Nanobody design against a phage head-tail adaptor protein

The target was a head-tail adaptor protein, or possibly one domain of it, from an unclassified tailed phage (Caudoviricetes). Its site combined strand residues with neighbouring loops and offered aromatic, aliphatic and charged side chains. All structures and binding effects described here were computed, not measured.

Target sequence: MIDVAEAIDEEAVQVAWRTFAADTYSHGNLVPGAATPSTLWAMIQPASGRTMSDVPEGLRVEVALVGWSRTSVAVDNEIDYGGETYRVGWVKPWPMGNYTKFAMMKKVAA

Starting nanobody (VHH): EVQLVESGGGLVQPGGSLRLSCAASGRTFSNYAMGWFRQAPGQEREFVALIFWGGSFTDYSDSAKGRFTISRDNAKNTVYLQMNSLKPEDTGVYFCAADDLDSPSELYWGQGTQVTVSS

Predicted starting complex, target first:
């Protein structure tokens, strides 16, 4: 049986994307930062040895998807893809086209 | 490792066309995202175009969009840049670049091919 981790459709997709303001404190109580919803154009691929070669080893087992976008995606942003919500856990500048390469893991329900 | 050799540069009049080729030697060409960069004298290398492994996803700098087309032939281990409607500001050395997804962080570079757009 061949394990195939890749259906390799190379296609930029538009996905829901959320950024978050910094948390604040009011009278000693945490006030979570507000989410700002938007959209993101990104190339998204499955996590594999090839797509994760530059991801730190300690993060690799948690990563489900890797992406590339010209938009500055940041750690702790959220992305909806394929009916699931993912949290960005790692980002790096990618040398072609002013892209950001990012790795994301499924968001665990609160 | 991969070795990249560019060809197809030359002298051309404004409005003319050139097709650059970049032959890759080494294993696993299909693992590489490929790109073209250019460098004018006294300037930093600038991004021109990229193409992903399967050849379906491409992107371009603003200056290249609409005039240049990147393509690849994985059977021949070759990437191409078709340059149309050339302008004097396109003059420079054009470099092929490869980003091997199985290896870290630095691009592999060719030695470059000169493109001169002048009357």
């Amino acid at each position: 049986m061949i394990d195939v981790a890749e259906a390799i459709d190379e296609e930029a997709v538009q996905v829901a994307w959320r950024t978050f303001a910094a948390d604040t404190y009011s009278h000693g109580n945490l006030v979570p930062g507000a989410a700002t919803p938007s959209t993101l154009w990104a190339m998204i691929q499955p996590a594999s040895g090839r797509t994760m070669s530059d991801v730190p080893e300690g993060l690799r087992v948690e990563v489900a998807l890797v992406g590339w976008s010209r938009t500055s995606v940041a750690v702790d942003n959220e992305i909806d893809y394929g009916g699931e919500t993912y949290r960005v856990g790692w980002v790096k500048p990618w040398p072609m086209g002013n892209y950001t390469k990012f790795a994301m893991m499924k968001k665990v329900a609160a | 490792e991969v070795q990249l050799v560019e060809s197809g540069g030359g002298l051309v009049q404004p409005g003319g066309s050139l097709r650059l080729s970049c032959a890759a030697s080494g294993r696993t060409f299909s693992n590489y995202a490929m790109g073209w960069f250019r460098q004018a004298p006294g300037q930093e290398r600038e991004f021109v175009a990229l193409i992903f492994w399967g050849g379906s996803f491409t992107d371009y700098s603003d200056s290249a969009k609409g005039r240049f087309t990147i393509s690849r032939d994985n059977a021949k281990n070759t990437v191409y840049l078709q340059m149309n409607s050339l302008k004097p500001e396109d003059t420079g050395v054009y470099f092929c670049a490869a980003d091997d997804l199985d290896s870290p962080s630095e691009l592999y570079w060719g030695q470059g091919t000169q493109v001169t757009v002048s009357s």

Residues are numbered sequentially along each chain, not by an antibody scheme. Each design was made from the best design so far, initially the starting nanobody, and compared with it. Mutations were carried forward only where stated.

Design 1. G54S and L101I changed CDR2 and CDR3. The binder's Gly54 had made a backbone hydrogen bond to target Glu10, while its Leu101 had packed on target Arg50 and hydrogen-bonded through its backbone to target Ser53. Given these mutations, predicted binding dropped. The pose shifted, Ser54 found no lasting contact and Ile101 lay against target Trp68. Binder Ser56 also lost its bond to Glu10, so a disturbed CDR2 backbone may have contributed.

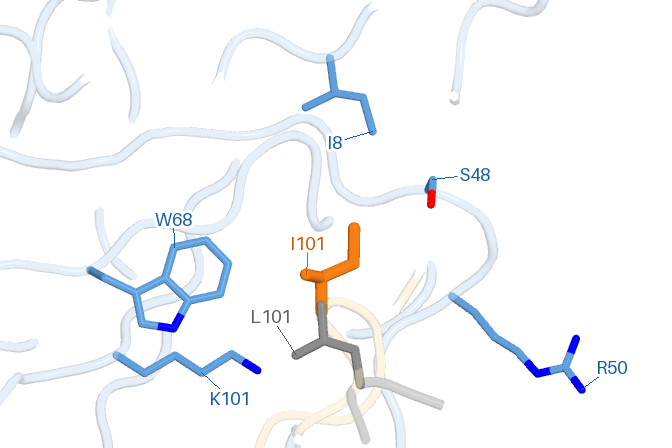
L101I near target Ile8, Arg50 and Trp68, with the old side chain gray, the new one orange and target residues blue. Throughout, dashed lines are the polar contacts of just the one model drawn; the description keeps to bonds found in a majority of the models.

Design 2. F57G removed a CDR2 ring that had packed on target Glu10, Ala12 and Tyr99. With it in place, the binder was predicted to fall far short of the best design so far. No reliable pose emerged, perhaps because glycine left that surface uncovered.

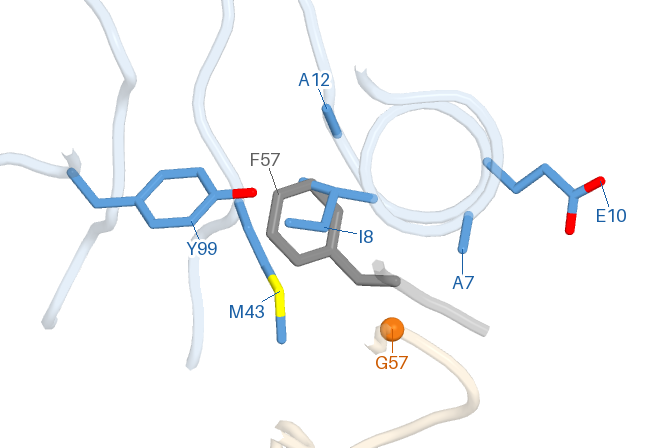
F57G with target Glu10, Ala12, Met43 and Tyr99.

Design 3. F57I put a branched hydrophobic side chain in place of the same ring against target Glu10, Ala12 and Tyr99. Carrying it, the binder was expected to attach much less firmly. The complex could not be modelled with confidence, which suggested that hydrophobicity alone was not enough here.

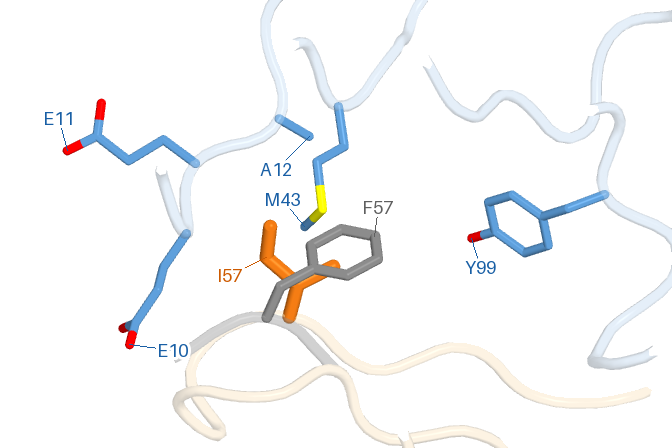
F57I beside target Glu10, Ala12 and Tyr99.

Design 4. F57R introduced a positive charge where the ring had touched target Glu10, Ala12 and Tyr99. Predicted binding fell sharply, again without a dependable pose. Arginine can pair with glutamate, but the results for all three replacements pointed to a need for the flat aromatic shape.

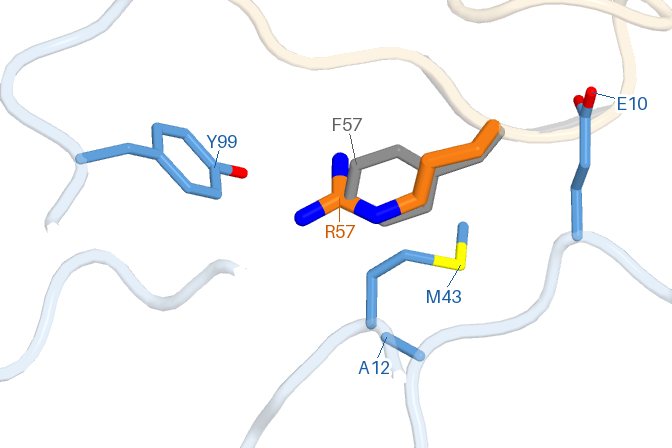
F57R laid onto the earlier design's pose, with target Glu10, Ala12 and Tyr99.

Design 5. D59M replaced a CDR2 aspartate that had formed a salt bridge with target Arg70 and both hydrogen-bonded to and packed on target Tyr99. With methionine in place, the binder was predicted to underperform the best design so far by a wide margin. Its placement was uncertain, plausibly because methionine could neither balance the arginine's charge nor accept a good hydrogen bond.

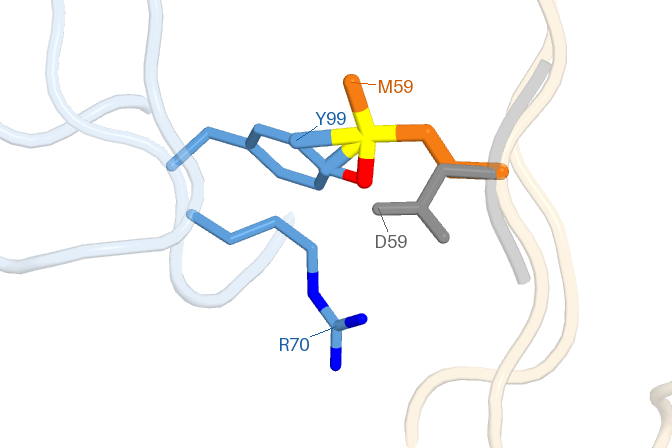
D59M with target Arg70 and Tyr99.

Design 6. G55F added a large ring to a CDR2 glycine whose backbone had hydrogen-bonded to target Glu10. Carrying it, the binder was expected to hold the target far more weakly. No convincing pose was found. Glycine permits backbone angles that other residues resist, and the loop may have needed that freedom or lacked room for the ring.

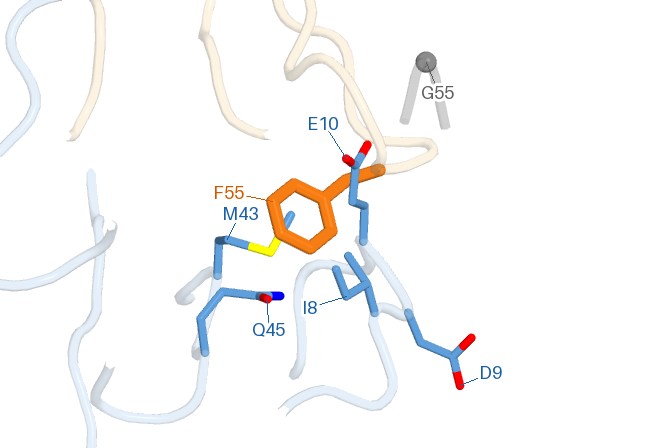
G55F laid onto the earlier design's pose, near target Ile8, Glu10 and Gln45.

Design 7. D102S and S103K changed adjacent CDR3 residues. Asp102 had packed on target Arg50, and Ser103 had only grazed target Ser53. Predicted binding stayed about level, and neither mutation was kept. Ser102 merely brushed target Ser53, while Lys103 made a backbone hydrogen bond to it, so the lost and gained contacts may have offset each other.

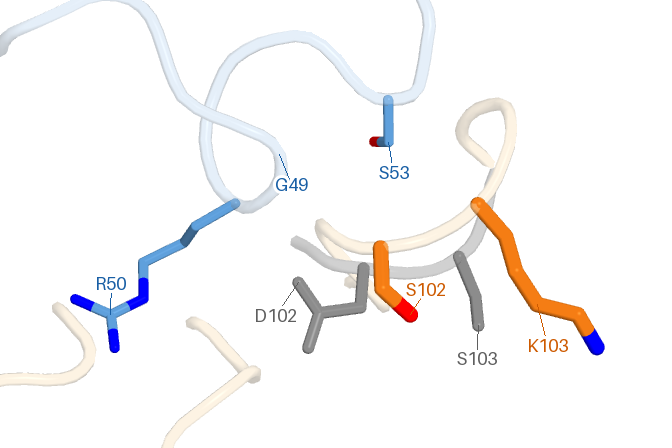
D102S and S103K near target Gly49, Arg50 and Ser53.

Design 8. N31T and W53Y changed CDR1 and CDR2. The binder's Asn31 had hydrogen-bonded to target Arg50, and its Trp53 had packed on target Gln45 and Trp68. With both in place, the binder was predicted to outbind the best design so far, and both were carried forward. Thr31 scarcely reached Arg50, but Tyr53 packed on target Ile8 and Trp94 and hydrogen-bonded to the latter. Binder Asp99 moved from target Trp94 to Pro95, and binder Leu101 gained contact with Ile8. Closer engagement of this hydrophobic patch may have helped, although neither mutation was tested alone.

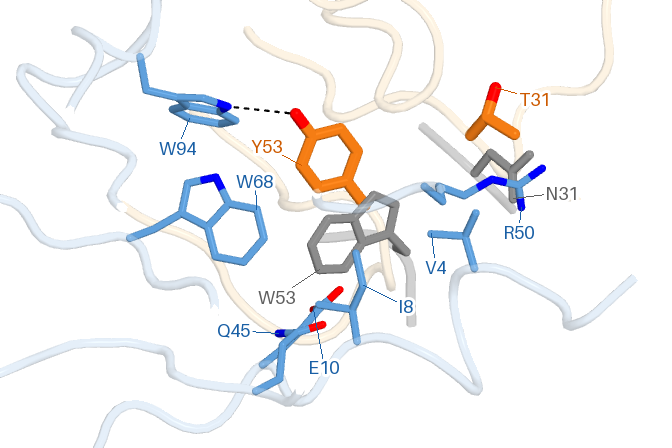
W53Y and N31T with target Ile8, Arg50, Trp68 and Trp94.

Design 9. G54Y and D102Q replaced the glycine whose backbone bonded to target Glu10 and the aspartate that by now formed a salt bridge with target Arg50. Carrying them, the binder was expected to attach much less firmly. In a shifted pose, Tyr54 only skimmed target Gln45 and Gln102 target Ser53, while binder Tyr53 let go of target Trp94. Bulk in the turn, the missing charge or both could have been responsible.

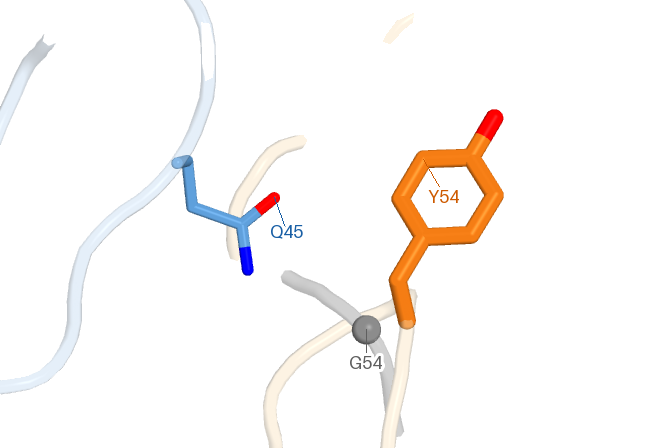
G54Y near target Gln45, with the old binder laid onto the new pose.

Design 10. D59S shortened and neutralized the aspartate that paired with target Arg70 and hydrogen-bonded to target Tyr99. Predicted binding dropped steeply, and no trustworthy pose remained. Since neither polar serine nor hydrophobic methionine could substitute, the carboxylate itself probably mattered.

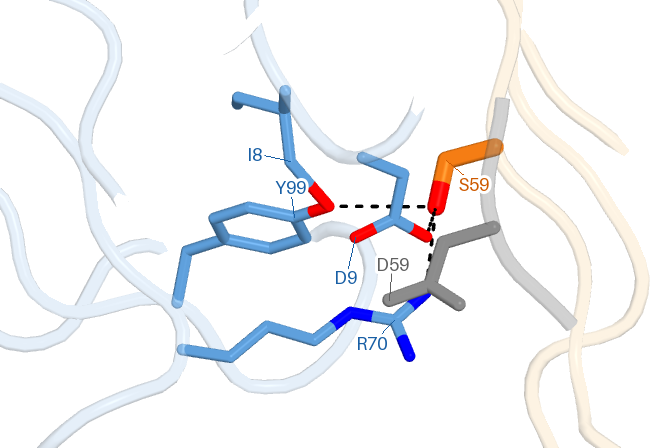
D59S with target Arg70 and Tyr99.

Design 11. Y53H and L101Q made two contact residues more polar. Binder Tyr53 had packed on target Ile8 and Trp94, with a hydrogen bond to Trp94, and binder Leu101 had touched target Ile8, Arg50 and Ser53. With these in place, the binder was predicted to underperform the best design so far. Both new residues packed on and hydrogen-bonded to target Arg50, but the pose shifted and binder Gly55, Ser56 and Phe57 lost their backbone bonds to target Glu10. The new polar contacts apparently did not repay that loss.

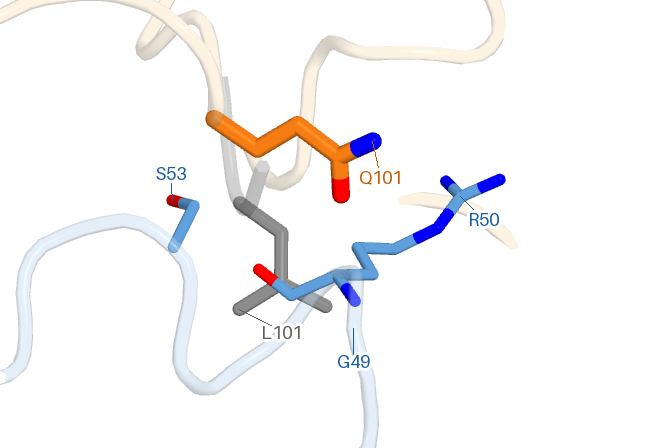
L101Q with target Gly49, Arg50 and Ser53, the old binder laid onto the new pose.

Design 12. L50F enlarged a CDR2 residue that had packed on target Met96 and Tyr99. Carrying it, the binder was expected to attach more firmly, and this became the best design so far. Phe50 kept both contacts and also reached target Trp94, so the ring probably filled the space between these aromatic and methionine side chains more completely. Elsewhere, binder Pro104 gained contact with target Ser53, and binder Leu107 left target Met96.

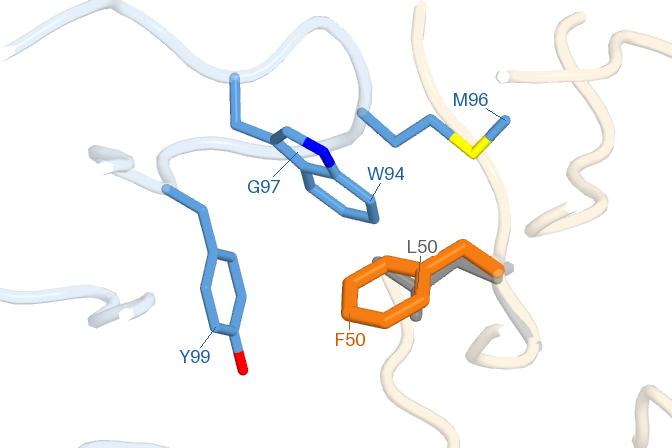
L50F among target Trp94, Met96, Gly97 and Tyr99.

Design 13. G54A and L101F enlarged the glycine bonded to target Glu10 and the leucine that touched target Ile8, Arg50 and Ser53. Predicted binding fell a long way, with no credible pose. Every replacement at either position had now accompanied a loss, but always alongside a second mutation, so the cause remained open.

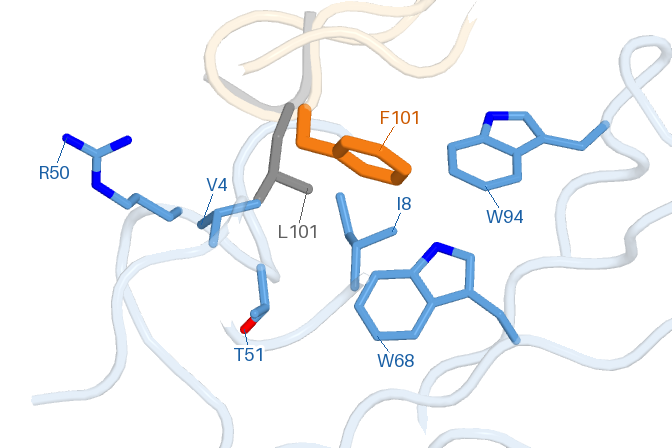
L101F near target Ile8, Arg50, Trp68 and Trp94.

Design 14. G35H and L107I changed a CDR1 glycine that had lain just within reach of target Met96 and a CDR3 leucine that had packed on target Pro95. With both in place, the binder was predicted to trail the best design so far badly. His35 packed on target Trp94 and Tyr99 and hydrogen-bonded to target Asn98, while Ile107 touched Trp94 and Pro95. However, the pose shifted and the binder's framework Phe47 came off target Met96 and Gly97. The new contacts seemed to come at the expense of the original fit around this loop.

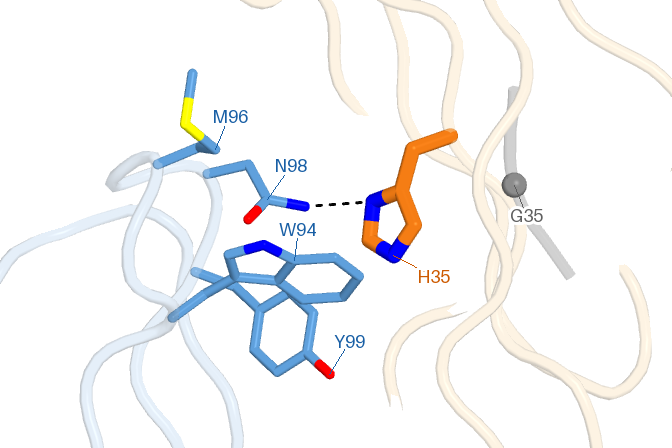
G35H with target Trp94, Met96, Asn98 and Tyr99.

Design 15. F52M replaced a CDR2 ring that had packed on target Ile8, Glu10, Met43, Trp68 and Trp94. Carrying it, the binder was expected to grip the target far less firmly. Met52 retained only Trp68, the pose shifted, and binder Tyr53 lost target Trp94. A narrow, flexible side chain probably could not span this patch.

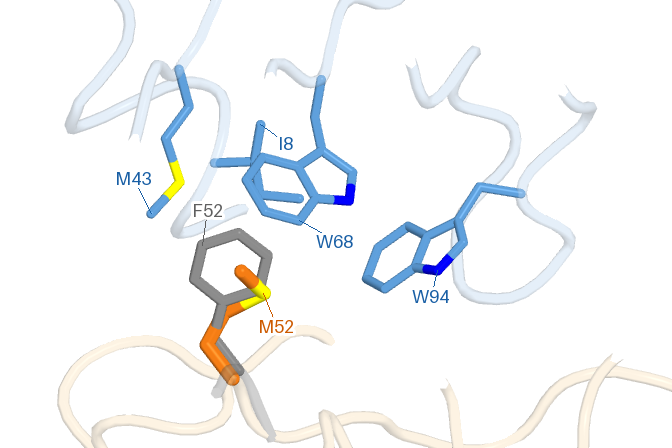
F52M with target Ile8, Met43, Trp68 and Trp94, the old binder laid onto the new pose.

Design 16. F52L tried a branched side chain in place of the same ring, between target Ile8, Glu10, Met43, Trp68 and Trp94. Predicted binding dropped heavily, and no pose could be assigned with confidence. Together with methionine, this suggested that the patch called for a broad aromatic face.

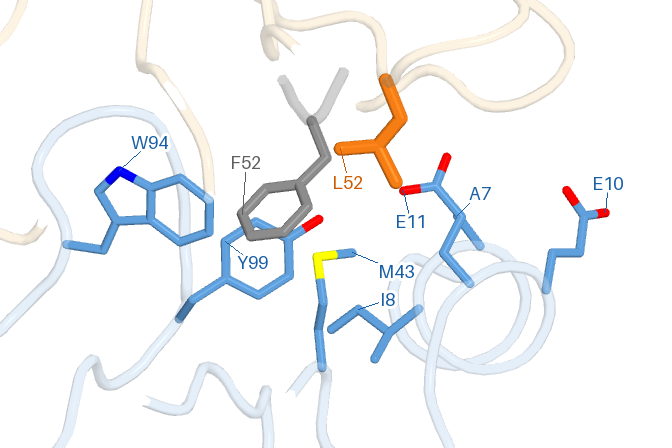
F52L near target Ile8, Glu10, Met43 and Trp94.

Design 17. A33T enlarged a CDR1 alanine that had packed on target Trp94. With it in place, the binder was predicted to underperform the best design so far. Thr33 kept Trp94 and added target Met96, but binder Tyr53 lost its hydrogen bond to Trp94 and its contact with target Trp68, and binder Phe52 left target Ile8. The extra bulk may have nudged these rings out of position.

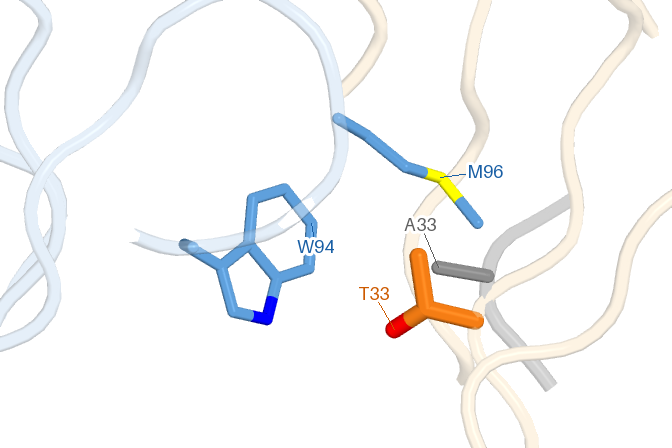
A33T against target Trp94 and Met96.

Design 18. Y53F removed only the hydroxyl from binder Tyr53, which had packed on target Trp68 and Trp94 and hydrogen-bonded to Trp94. Carrying it, the binder was expected to attach much less firmly. Phe53 made no persistent contact, and binder Phe52 and Leu101 both lost target Ile8. The hydroxyl likely held the ring in place, something the shorter histidine may have been unable to do and the original, larger tryptophan may have managed through different packing.

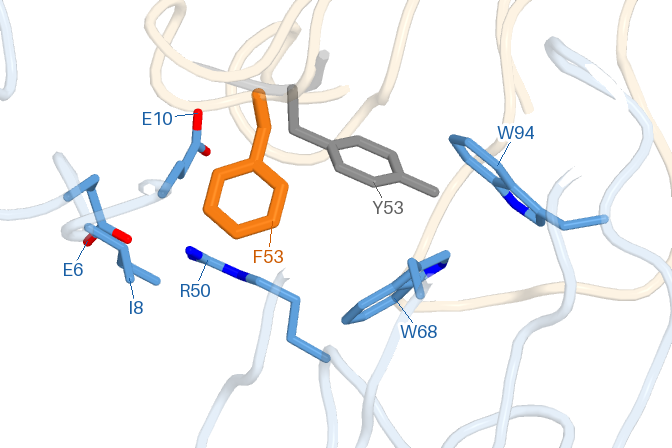
Y53F with target Ile8, Trp68 and Trp94.

Design 19. G35F placed a ring on the CDR1 glycine that had only brushed target Met96. Predicted binding fell sharply. Phe35 packed on target Trp94 and Pro95, but in a different pose. Histidine here had also accompanied a displaced binder, suggesting that the original fit left no room for a large side chain.

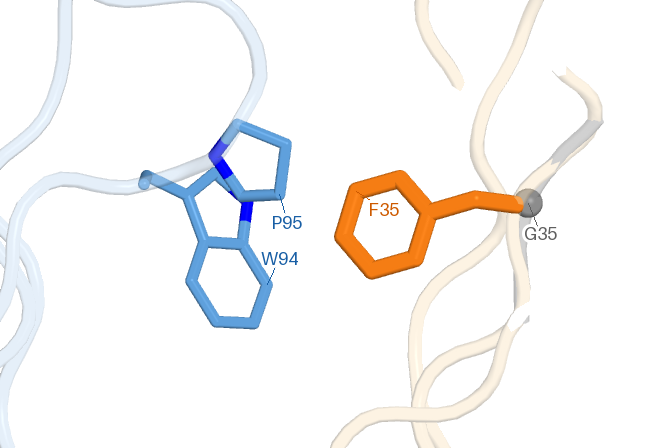
G35F with target Trp94 and Pro95, the old binder laid onto the new pose.

The best design overall was design 12, carrying N31T, L50F and W53Y. It was predicted to bind better than the starting nanobody, with moderate confidence in the modelled interface.

Final sequence: EVQLVESGGGLVQPGGSLRLSCAASGRTFSTYAMGWFRQAPGQEREFVAFIFYGGSFTDYSDSAKGRFTISRDNAKNTVYLQMNSLKPEDTGVYFCAADDLDSPSELYWGQGTQVTVSS

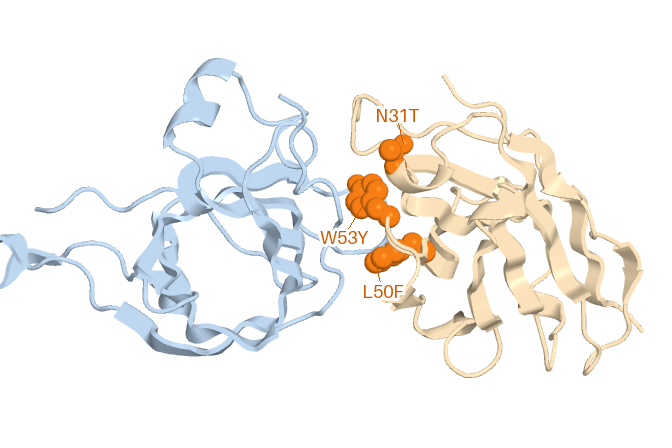
The whole final complex, with the target pale blue, the binder pale orange and side chains that differ from the start as orange spheres.

For this target, the predictions favored an aromatic CDR2: Phe50 against target Trp94, Met96 and Tyr99, Phe52 across target Ile8, Met43, Trp68 and Trp94, Tyr53 hydrogen-bonded to Trp94, and Phe57, which finally lay on Met43. They also favored an acidic Asp59 facing target Arg70 and Tyr99, and a glycine-rich turn at binder positions 54 to 57 presenting its backbone to target Glu10. Small residues suited binder positions 33 and 35, near the target loop that framework Phe37 and Phe47 contacted. The case for keeping binder Gly54 and Leu101 rested only on paired mutations, while binder positions 102 and 103 tolerated one joint change. The changes to avoid, according to the predictions, were non-aromatic residues at binder positions 52 and 57, loss of the hydroxyl at 53 or the charge at 59, and added bulk at 33, 35 or 55.